User: The target is ribonuclease H, and the binder is a nanobody.

Target sequence: MSPEHPEGDYAYTDGSSLENANPNGGPGGVGVHARINGEIKEWGIGYHKTTNNRMEIRAVIFILEQFEEPTKITVFTDSQYTIDAITKWIHGWKRNNWITGAGLPVKNKDLFEKLDALMKLHDVTLSKVKGHSGIPGNEAADKLAGDAARAPTMDDEGFIPPSQQPKPPPGYTPWWKQRKK

Starting design: QVQLVESGGGLVQAGGSLRLSCAASGFTFSTYLMAWFRRAPGKEREFVAAIIGNGDTTYYTDSVKGRFTISRDHAKNTVSLQMNSLRPEDTAVYYCARFDPEAPDFTEEEVDYWGQGTRVTVSA

Here is the predicted structure of the unmutated complex.
Amino acid sequence: MSPEHPEGDYAYTDGSSLENANPNGGPGGVGVHARINGEIKEWGIGYHKTTNNRMEIRAVIFILEQFEEPTKITVFTDSQYTIDAITKWIHGWKRNNWITGAGLPVKNKDLFEKLDALMKLHDVTLSKVKGHSGIPGNEAADKLAGDAARAPTMDDEGFIPPSQQPKPPPGYTPWWKQRKK
Amino acid sequence: QVQLVESGGGLVQAGGSLRLSCAASGFTFSTYLMAWFRRAPGKEREFVAAIIGNGDTTYYTDSVKGRFTISRDHAKNTVSLQMNSLRPEDTAVYYCARFDPEAPDFTEEEVDYWGQGTRVTVSA
């Protein structure tokens, strides 16, 4: 018999944002559907002013924070941004003092530093949902995130509205022009 | 879904000009960094030019600076490369490329989507 889920603990995570076109952010929510020690657990957490990407990152942070001891867990997300950031981009960001290749400060550094620490504490397999819109755990997380976004209770500490994002330093030379031969 | 389609390549004599175009679809064009790479016969693909954001910031490899101009058209979701004063060493297949603006570098490995390429041949 093939298991439909990984053995052991797993979580489906999702982030939601209302008013995505609002340059100053808007209500958002975190949704988590998890199986922990054989039990299904679900959470929805609404935030007053945030972005979709911040909610996606916070959803992964949230489930990892629920464990008091180092834990092996598979976490599913549909956020390629979160996956690329924490599994590959973060290495270059740290080397470049958290400046992107385009010379801009890395967005959501506050959350990625926190997630990085949690990823080192736990044995996490971070997996992309393969585009299965009918996966019950993913649909549950999506609904929880959406419902939470419509009833926010939390402030998203560290959120910087897009209108206040820093610009590149004057005279910044991109990394590819700085490489020594 | 995501598509990058290059056009405008061809045969041109040295000293001539060509304009390449890259039509983008399937994503929010204005939020990504767009670039041109090229591959000369028998060589590795190399960076040529990039444009970020609303088009205020551009970057060029040294060998094309002053001769090539990258631009973008938000209404048409296109990126163009105006190539002037062409030289035989500019002969290559030119590729449109997309980068997430958060990526740490513009190496070939960080490109998330490539076009199929358009051939430019510069005769002596």

How does the starting design sit?

Model: Every structure and outcome here comes from computer prediction, with no lab measurement. Numbering is sequential along each chain.

The binder's CDR3 loop makes most of the contact. Its Asp100, Glu102 and Pro104 gather around target Trp89, to which its Glu110 hydrogen-bonds. Binder Ala103 and Pro104 form backbone hydrogen bonds with target Gly101, while binder Phe106 lies against target Gly101, Ala102, Trp175 and Trp176. From CDR2, Ile52 meets target Ala102, and Tyr59 meets target Pro174 and Trp176.

User: With Thr107→Tyr in the binder, is binding tightened or loosened?

Model: Loosened, by the look of the prediction. Threonine rests against target Trp175. The tyrosine variant cannot be placed reliably, so its contacts offer no explanation. The start remains the working design.

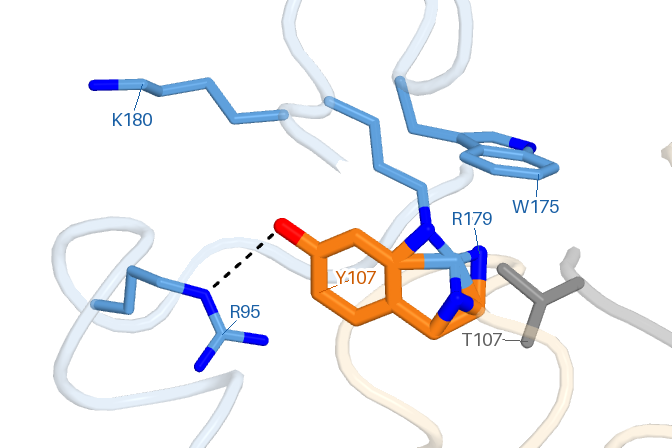
Thr107→Tyr, with the old side chain gray, the new one orange, and target Arg95, Trp175, Arg179 and Lys180 blue. Throughout, dashed lines are the polar contacts of just the one model drawn; the text goes by what most predictions agree on, which may be fewer bonds.

User: Does the nanobody bind better with Asp100→Leu?

Model: No, it is predicted to bind far worse. Aspartate lies against target Trp89, and with leucine no dependable binding arrangement emerges. The two are similar in size, which suggests that aspartate's charge or polarity matters.

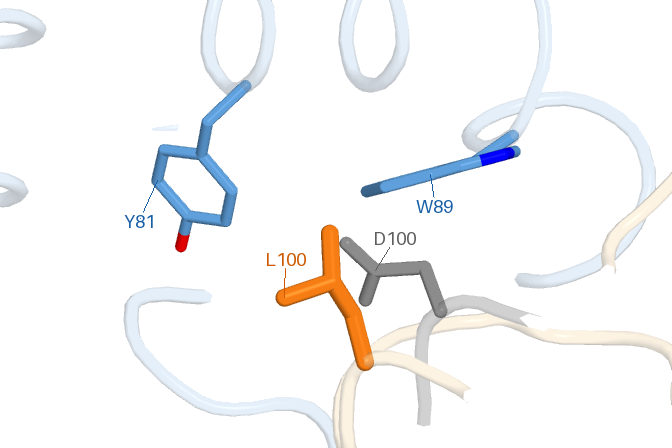
Asp100→Leu beside target Tyr81 and Trp89.

User: Imagine the working design with only Asp100→Tyr changed. How would its affinity compare?

Model: Lower affinity is expected. An aromatic ring could in principle stack on target Trp89, where aspartate sits, but this variant's position on the target is uncertain.

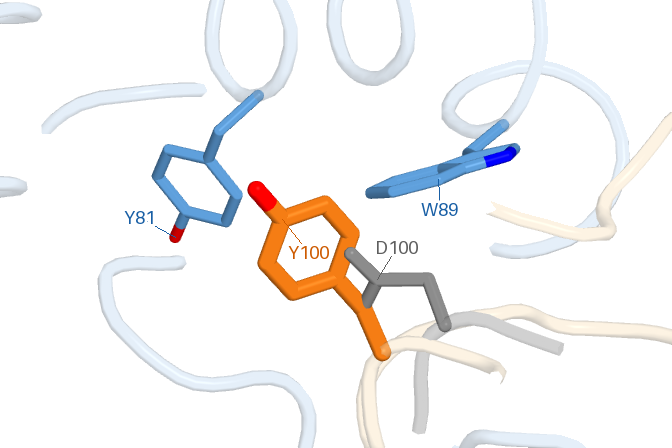
Asp100→Tyr beside target Tyr81 and Trp89.

User: Is Ala103→Val an upgrade?

Model: Yes, a large predicted upgrade. Alanine offers only its backbone hydrogen bond to target Gly101. Valine keeps that bond and also reaches target Trp89, so its branched, nonpolar side chain probably helps by covering more of the ring. This variant becomes the working design.

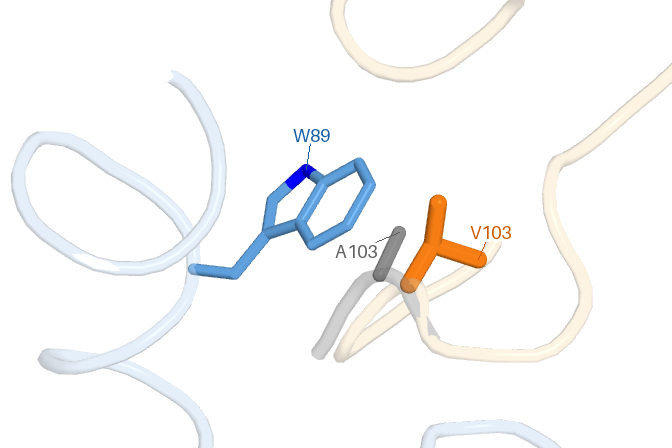
Ala103→Val beside target Trp89.

User: What happens to affinity when Glu110→Gly is introduced?

Model: Predicted affinity falls sharply. Glycine has no side chain to replace glutamate's hydrogen bond with target Trp89, and the binder no longer settles convincingly. Lost contact and a floppier CDR3 could both contribute.

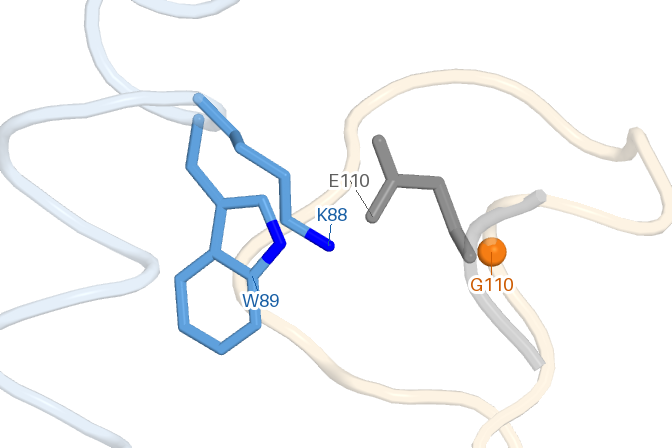
Glu110→Gly, overlaid on the earlier design's pose, near target Lys88 and Trp89.

User: Does Tyr59→Phe tighten or loosen binding?

Model: It tightens it, as modelled. In the working design, tyrosine hydrogen-bonds to the backbone of target Ala102 and touches target Pro174 and Trp176. Phenylalanine, lacking the hydroxyl, gives up the bond and rests against all three. Perhaps that bond does not repay the cost of stripping water from the hydroxyl. The edit is carried forward.

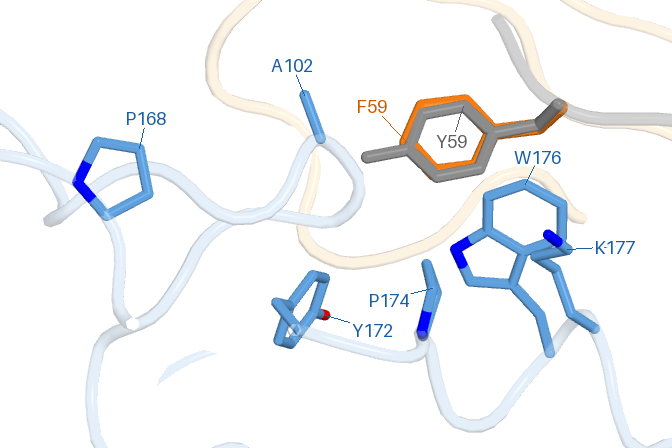
Tyr59→Phe among target Ala102, Pro168, Tyr172, Pro174, Trp176 and Lys177.

User: Is binding better with Asp100→Gly?

Model: No, it is computed to be much worse. The side chain that meets target Trp89 disappears, and no trustworthy placement remains. Glycine may also let the loop wander from its binding shape.

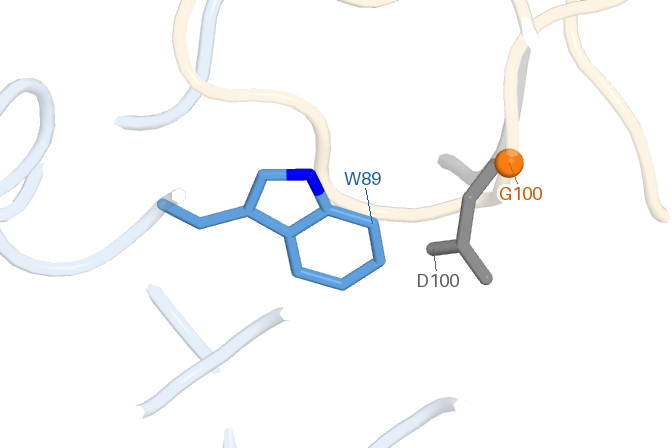
Asp100→Gly, overlaid on the earlier design's pose, near target Trp89.

User: Suppose only Phe106→Ala is changed. How would affinity compare?

Model: Predicted affinity is far lower. In the working design, the ring spans target Gly101, Ala102 and Trp176, whereas alanine reaches only Trp176. The ring seems to fill the space between a target loop and a helix, which a methyl group cannot bridge.

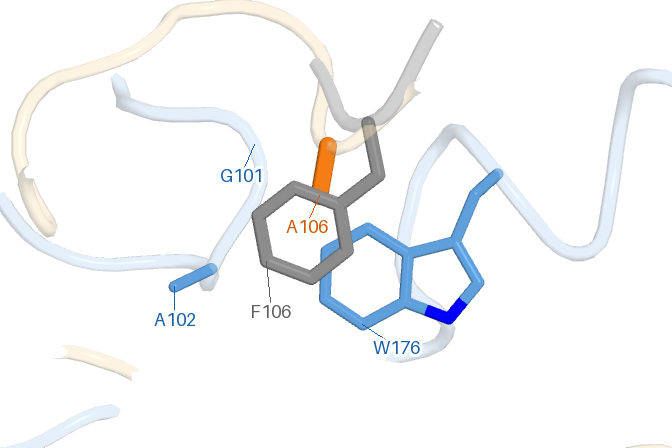
Phe106→Ala with target Gly101, Ala102 and Trp176.

User: Is Asp100→Glu an upgrade?

Model: No, a predicted downgrade. Glutamate keeps the negative charge and the contact with target Trp89. Elsewhere, binder Asp62 gains a salt bridge to target Lys177, while binder Phe59 loses touch with target Trp176. The extra carbon may shift how the binder sits, so charge alone appears insufficient.

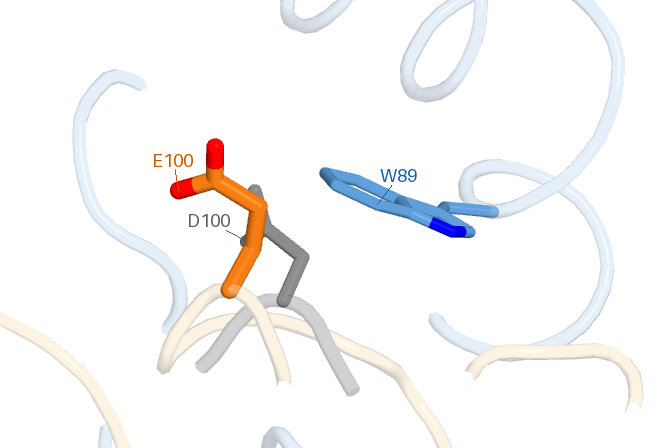
Asp100→Glu beside target Trp89.

User: What does the binder edit Pro101→Gly do to affinity?

Model: Modelled affinity falls. Either residue only grazes target Thr100, so the contacts do not explain it. Proline restricts the backbone and glycine frees it, so proline may be helping to hold CDR3 in shape.

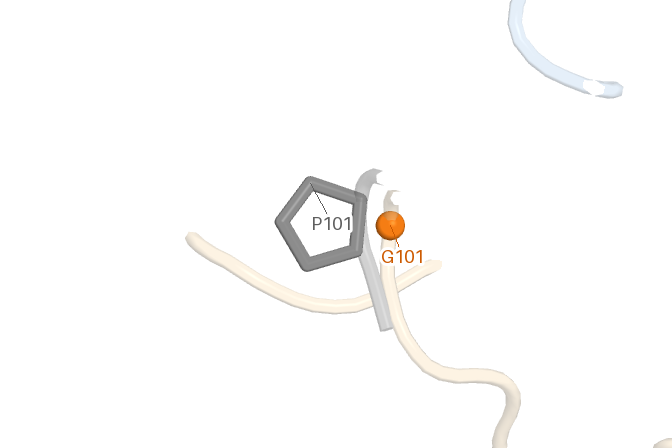
Pro101→Gly, with no target residue near enough to draw.

User: With Thr107→Tyr on the current working design, is binding tightened or loosened?

Model: Loosened here too, according to the prediction. Threonine now only brushes target Trp175 and Arg179. Tyrosine lies along target Arg179 and hydrogen-bonds both to it and to the backbone of target Trp176. These added contacts leave the decline unexplained, and show that more contact need not mean a better design.

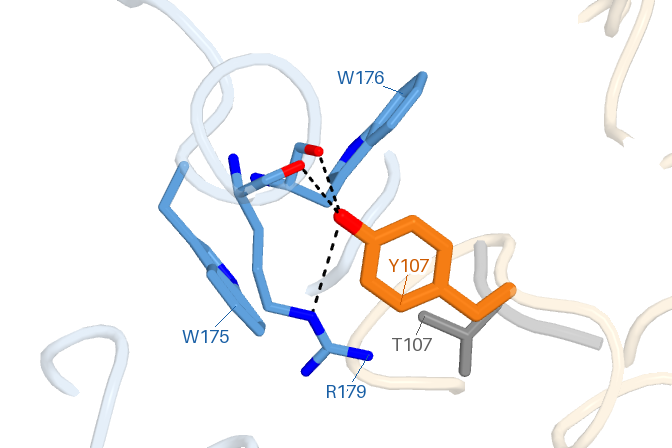
Thr107→Tyr with target Trp175, Trp176 and Arg179.

User: Does the nanobody bind better with Glu110→Tyr?

Model: Yes, it is predicted to bind better. Glutamate's hydrogen bond to target Trp89 gives way to packing against target Lys88 and Trp89. A broad ring can cover both lysine's hydrocarbon stem and tryptophan's surface, which may be worth more than the bond, whereas glycine supplies neither. Tyr110 joins Val103 and Phe59 in the working design.

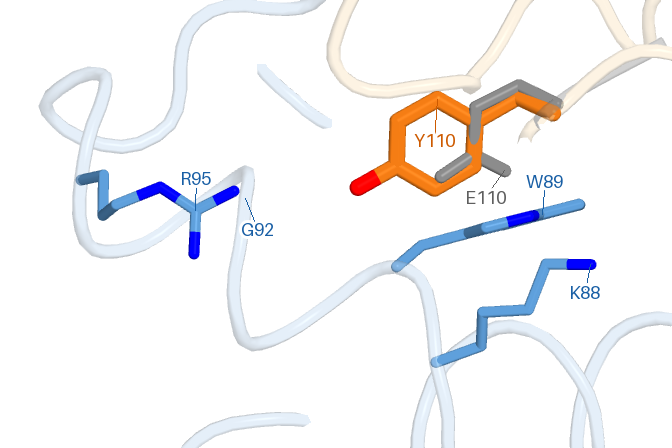
Glu110→Tyr with target Lys88, Trp89, Gly92 and Arg95.

User: Imagine a variant differing only by Pro104→Leu. How would its affinity compare?

Model: Much lower affinity is expected. Proline nestles against target Trp89, Gly92 and Trp93 while its backbone bonds to target Gly101. With leucine, the binder has no well-defined seat. Proline's compact ring probably both fits the helix surface at the small target Gly92 and steadies the binder's backbone.

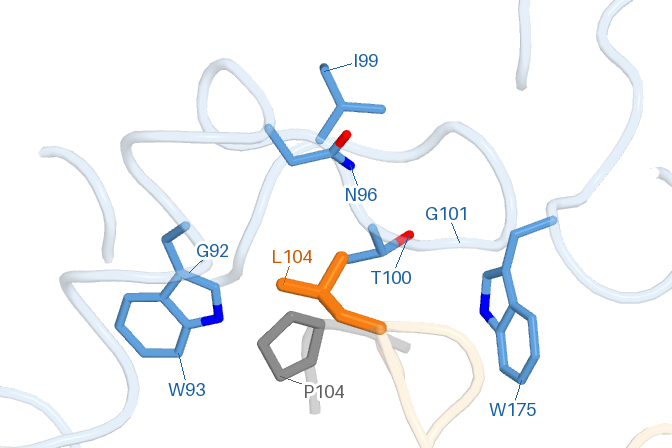
Pro104→Leu with nearby target residues, including Gly92, Trp93, Gly101 and Trp175.

User: Would Asp100→Ile be an upgrade?

Model: No, a steep downgrade in the prediction. Aspartate still leans on target Trp89, while the isoleucine complex is too uncertain to read. As with leucine, a greasy side chain seems unsuitable here despite the aromatic neighbour.

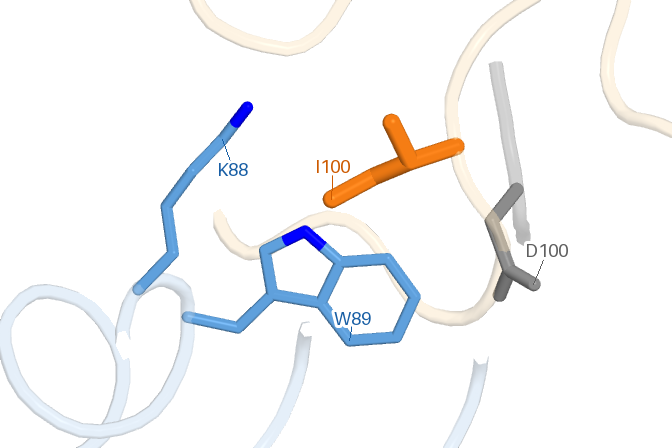
Asp100→Ile, overlaid on the earlier design's pose, near target Lys88 and Trp89.

User: What happens to affinity with Phe106→Tyr?

Model: Computed affinity falls. Tyrosine keeps phenylalanine's contacts with target Gly101, Ala102 and Trp176, adds target Trp175, and hydrogen-bonds to the backbone of target Ala102. No lost contact accounts for the result. As at binder position 59, burying a hydroxyl may cost more than its bond returns.

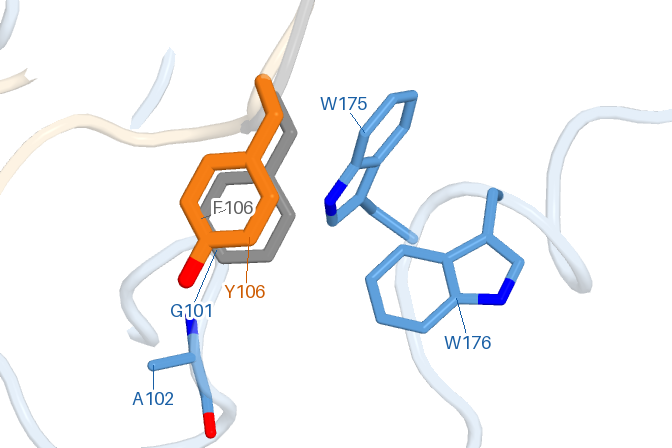
Phe106→Tyr with target Gly101, Ala102, Trp175 and Trp176.

User: With Val103→Lys, is binding tightened or loosened?

Model: Greatly loosened, as modelled. Valine touches target Trp89 and bonds through its backbone to target Gly101, but the lysine variant finds no convincing fit. A long, charged side chain is probably hard to accommodate where a compact, nonpolar one sits well.

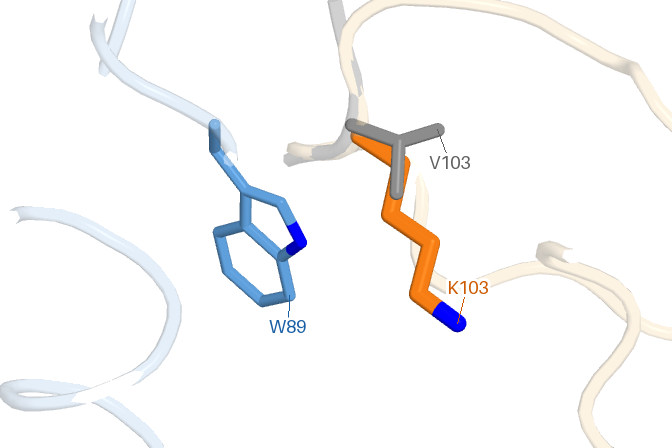
Val103→Lys beside target Trp89.

User: Does Thr107→Trp make binding better?

Model: No, predicted binding is worse. Threonine has no consistent target contact in the working design. Tryptophan reaches target Arg179 and Lys181, and binder Asp105 gains a salt bridge to that arginine. The contacts again give no clear reason, though engaging the possibly mobile end of the target may carry a cost.

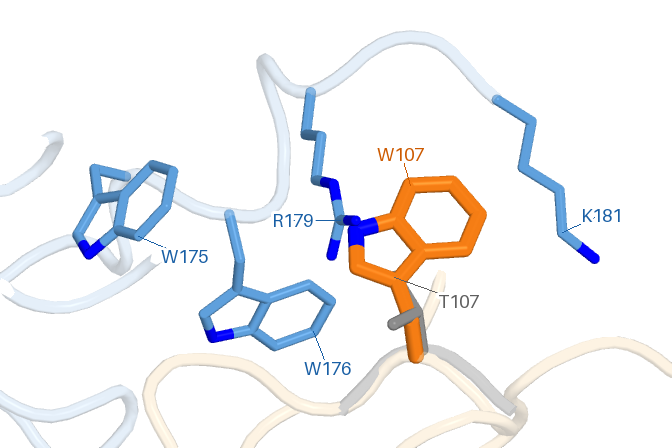
Thr107→Trp with target Trp175, Trp176, Arg179 and Lys181.

User: Picture the working design with just Asp100→Arg. How would affinity compare?

Model: It is predicted to be lower. Arginine still meets target Trp89, but binder Glu102 picks up target Tyr81 and loses both its packing and its hydrogen bond with target Lys107. The longer, oppositely charged side chain may disturb its neighbours in the loop.

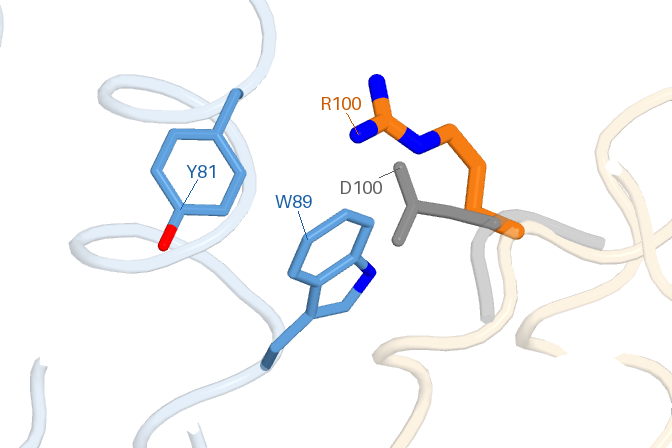
Asp100→Arg beside target Tyr81 and Trp89.

User: Which design is best overall?

Model: The one carrying Tyr59→Phe/Ala103→Val/Glu110→Tyr. It is predicted to bind far better than the start, and its interface is modelled with confidence.

Final design: QVQLVESGGGLVQAGGSLRLSCAASGFTFSTYLMAWFRRAPGKEREFVAAIIGNGDTTFYTDSVKGRFTISRDHAKNTVSLQMNSLRPEDTAVYYCARFDPEVPDFTEEYVDYWGQGTRVTVSA

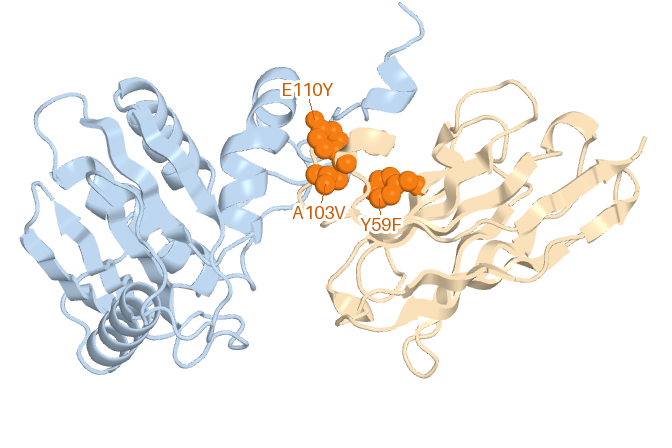
The whole final complex, with the target pale blue, the binder pale orange and the side chains of Tyr59→Phe/Ala103→Val/Glu110→Tyr as orange spheres.

User: What does this target want from a binder?

Model: The predictions favor a CDR3 that wraps target Trp89 while keeping its backbone bonds to target Gly101. On the binder, that means compact, nonpolar valine at 103, proline at 104, and tyrosine at 110, which also covers target Lys88. Aspartate at binder position 100 beats every replacement tried, and proline beats glycine at 101. At binder positions 59 and 106, beside target Ala102, phenylalanine is preferred to tyrosine.

They disfavor glycine at binder positions 100, 101 and 110, lysine at 103, leucine at 104, alanine at 106, and large aromatics in place of threonine at 107. Close packing around target Trp89 and Ala102 appears to count for more than extra hydrogen bonds or contacts with the target's tail.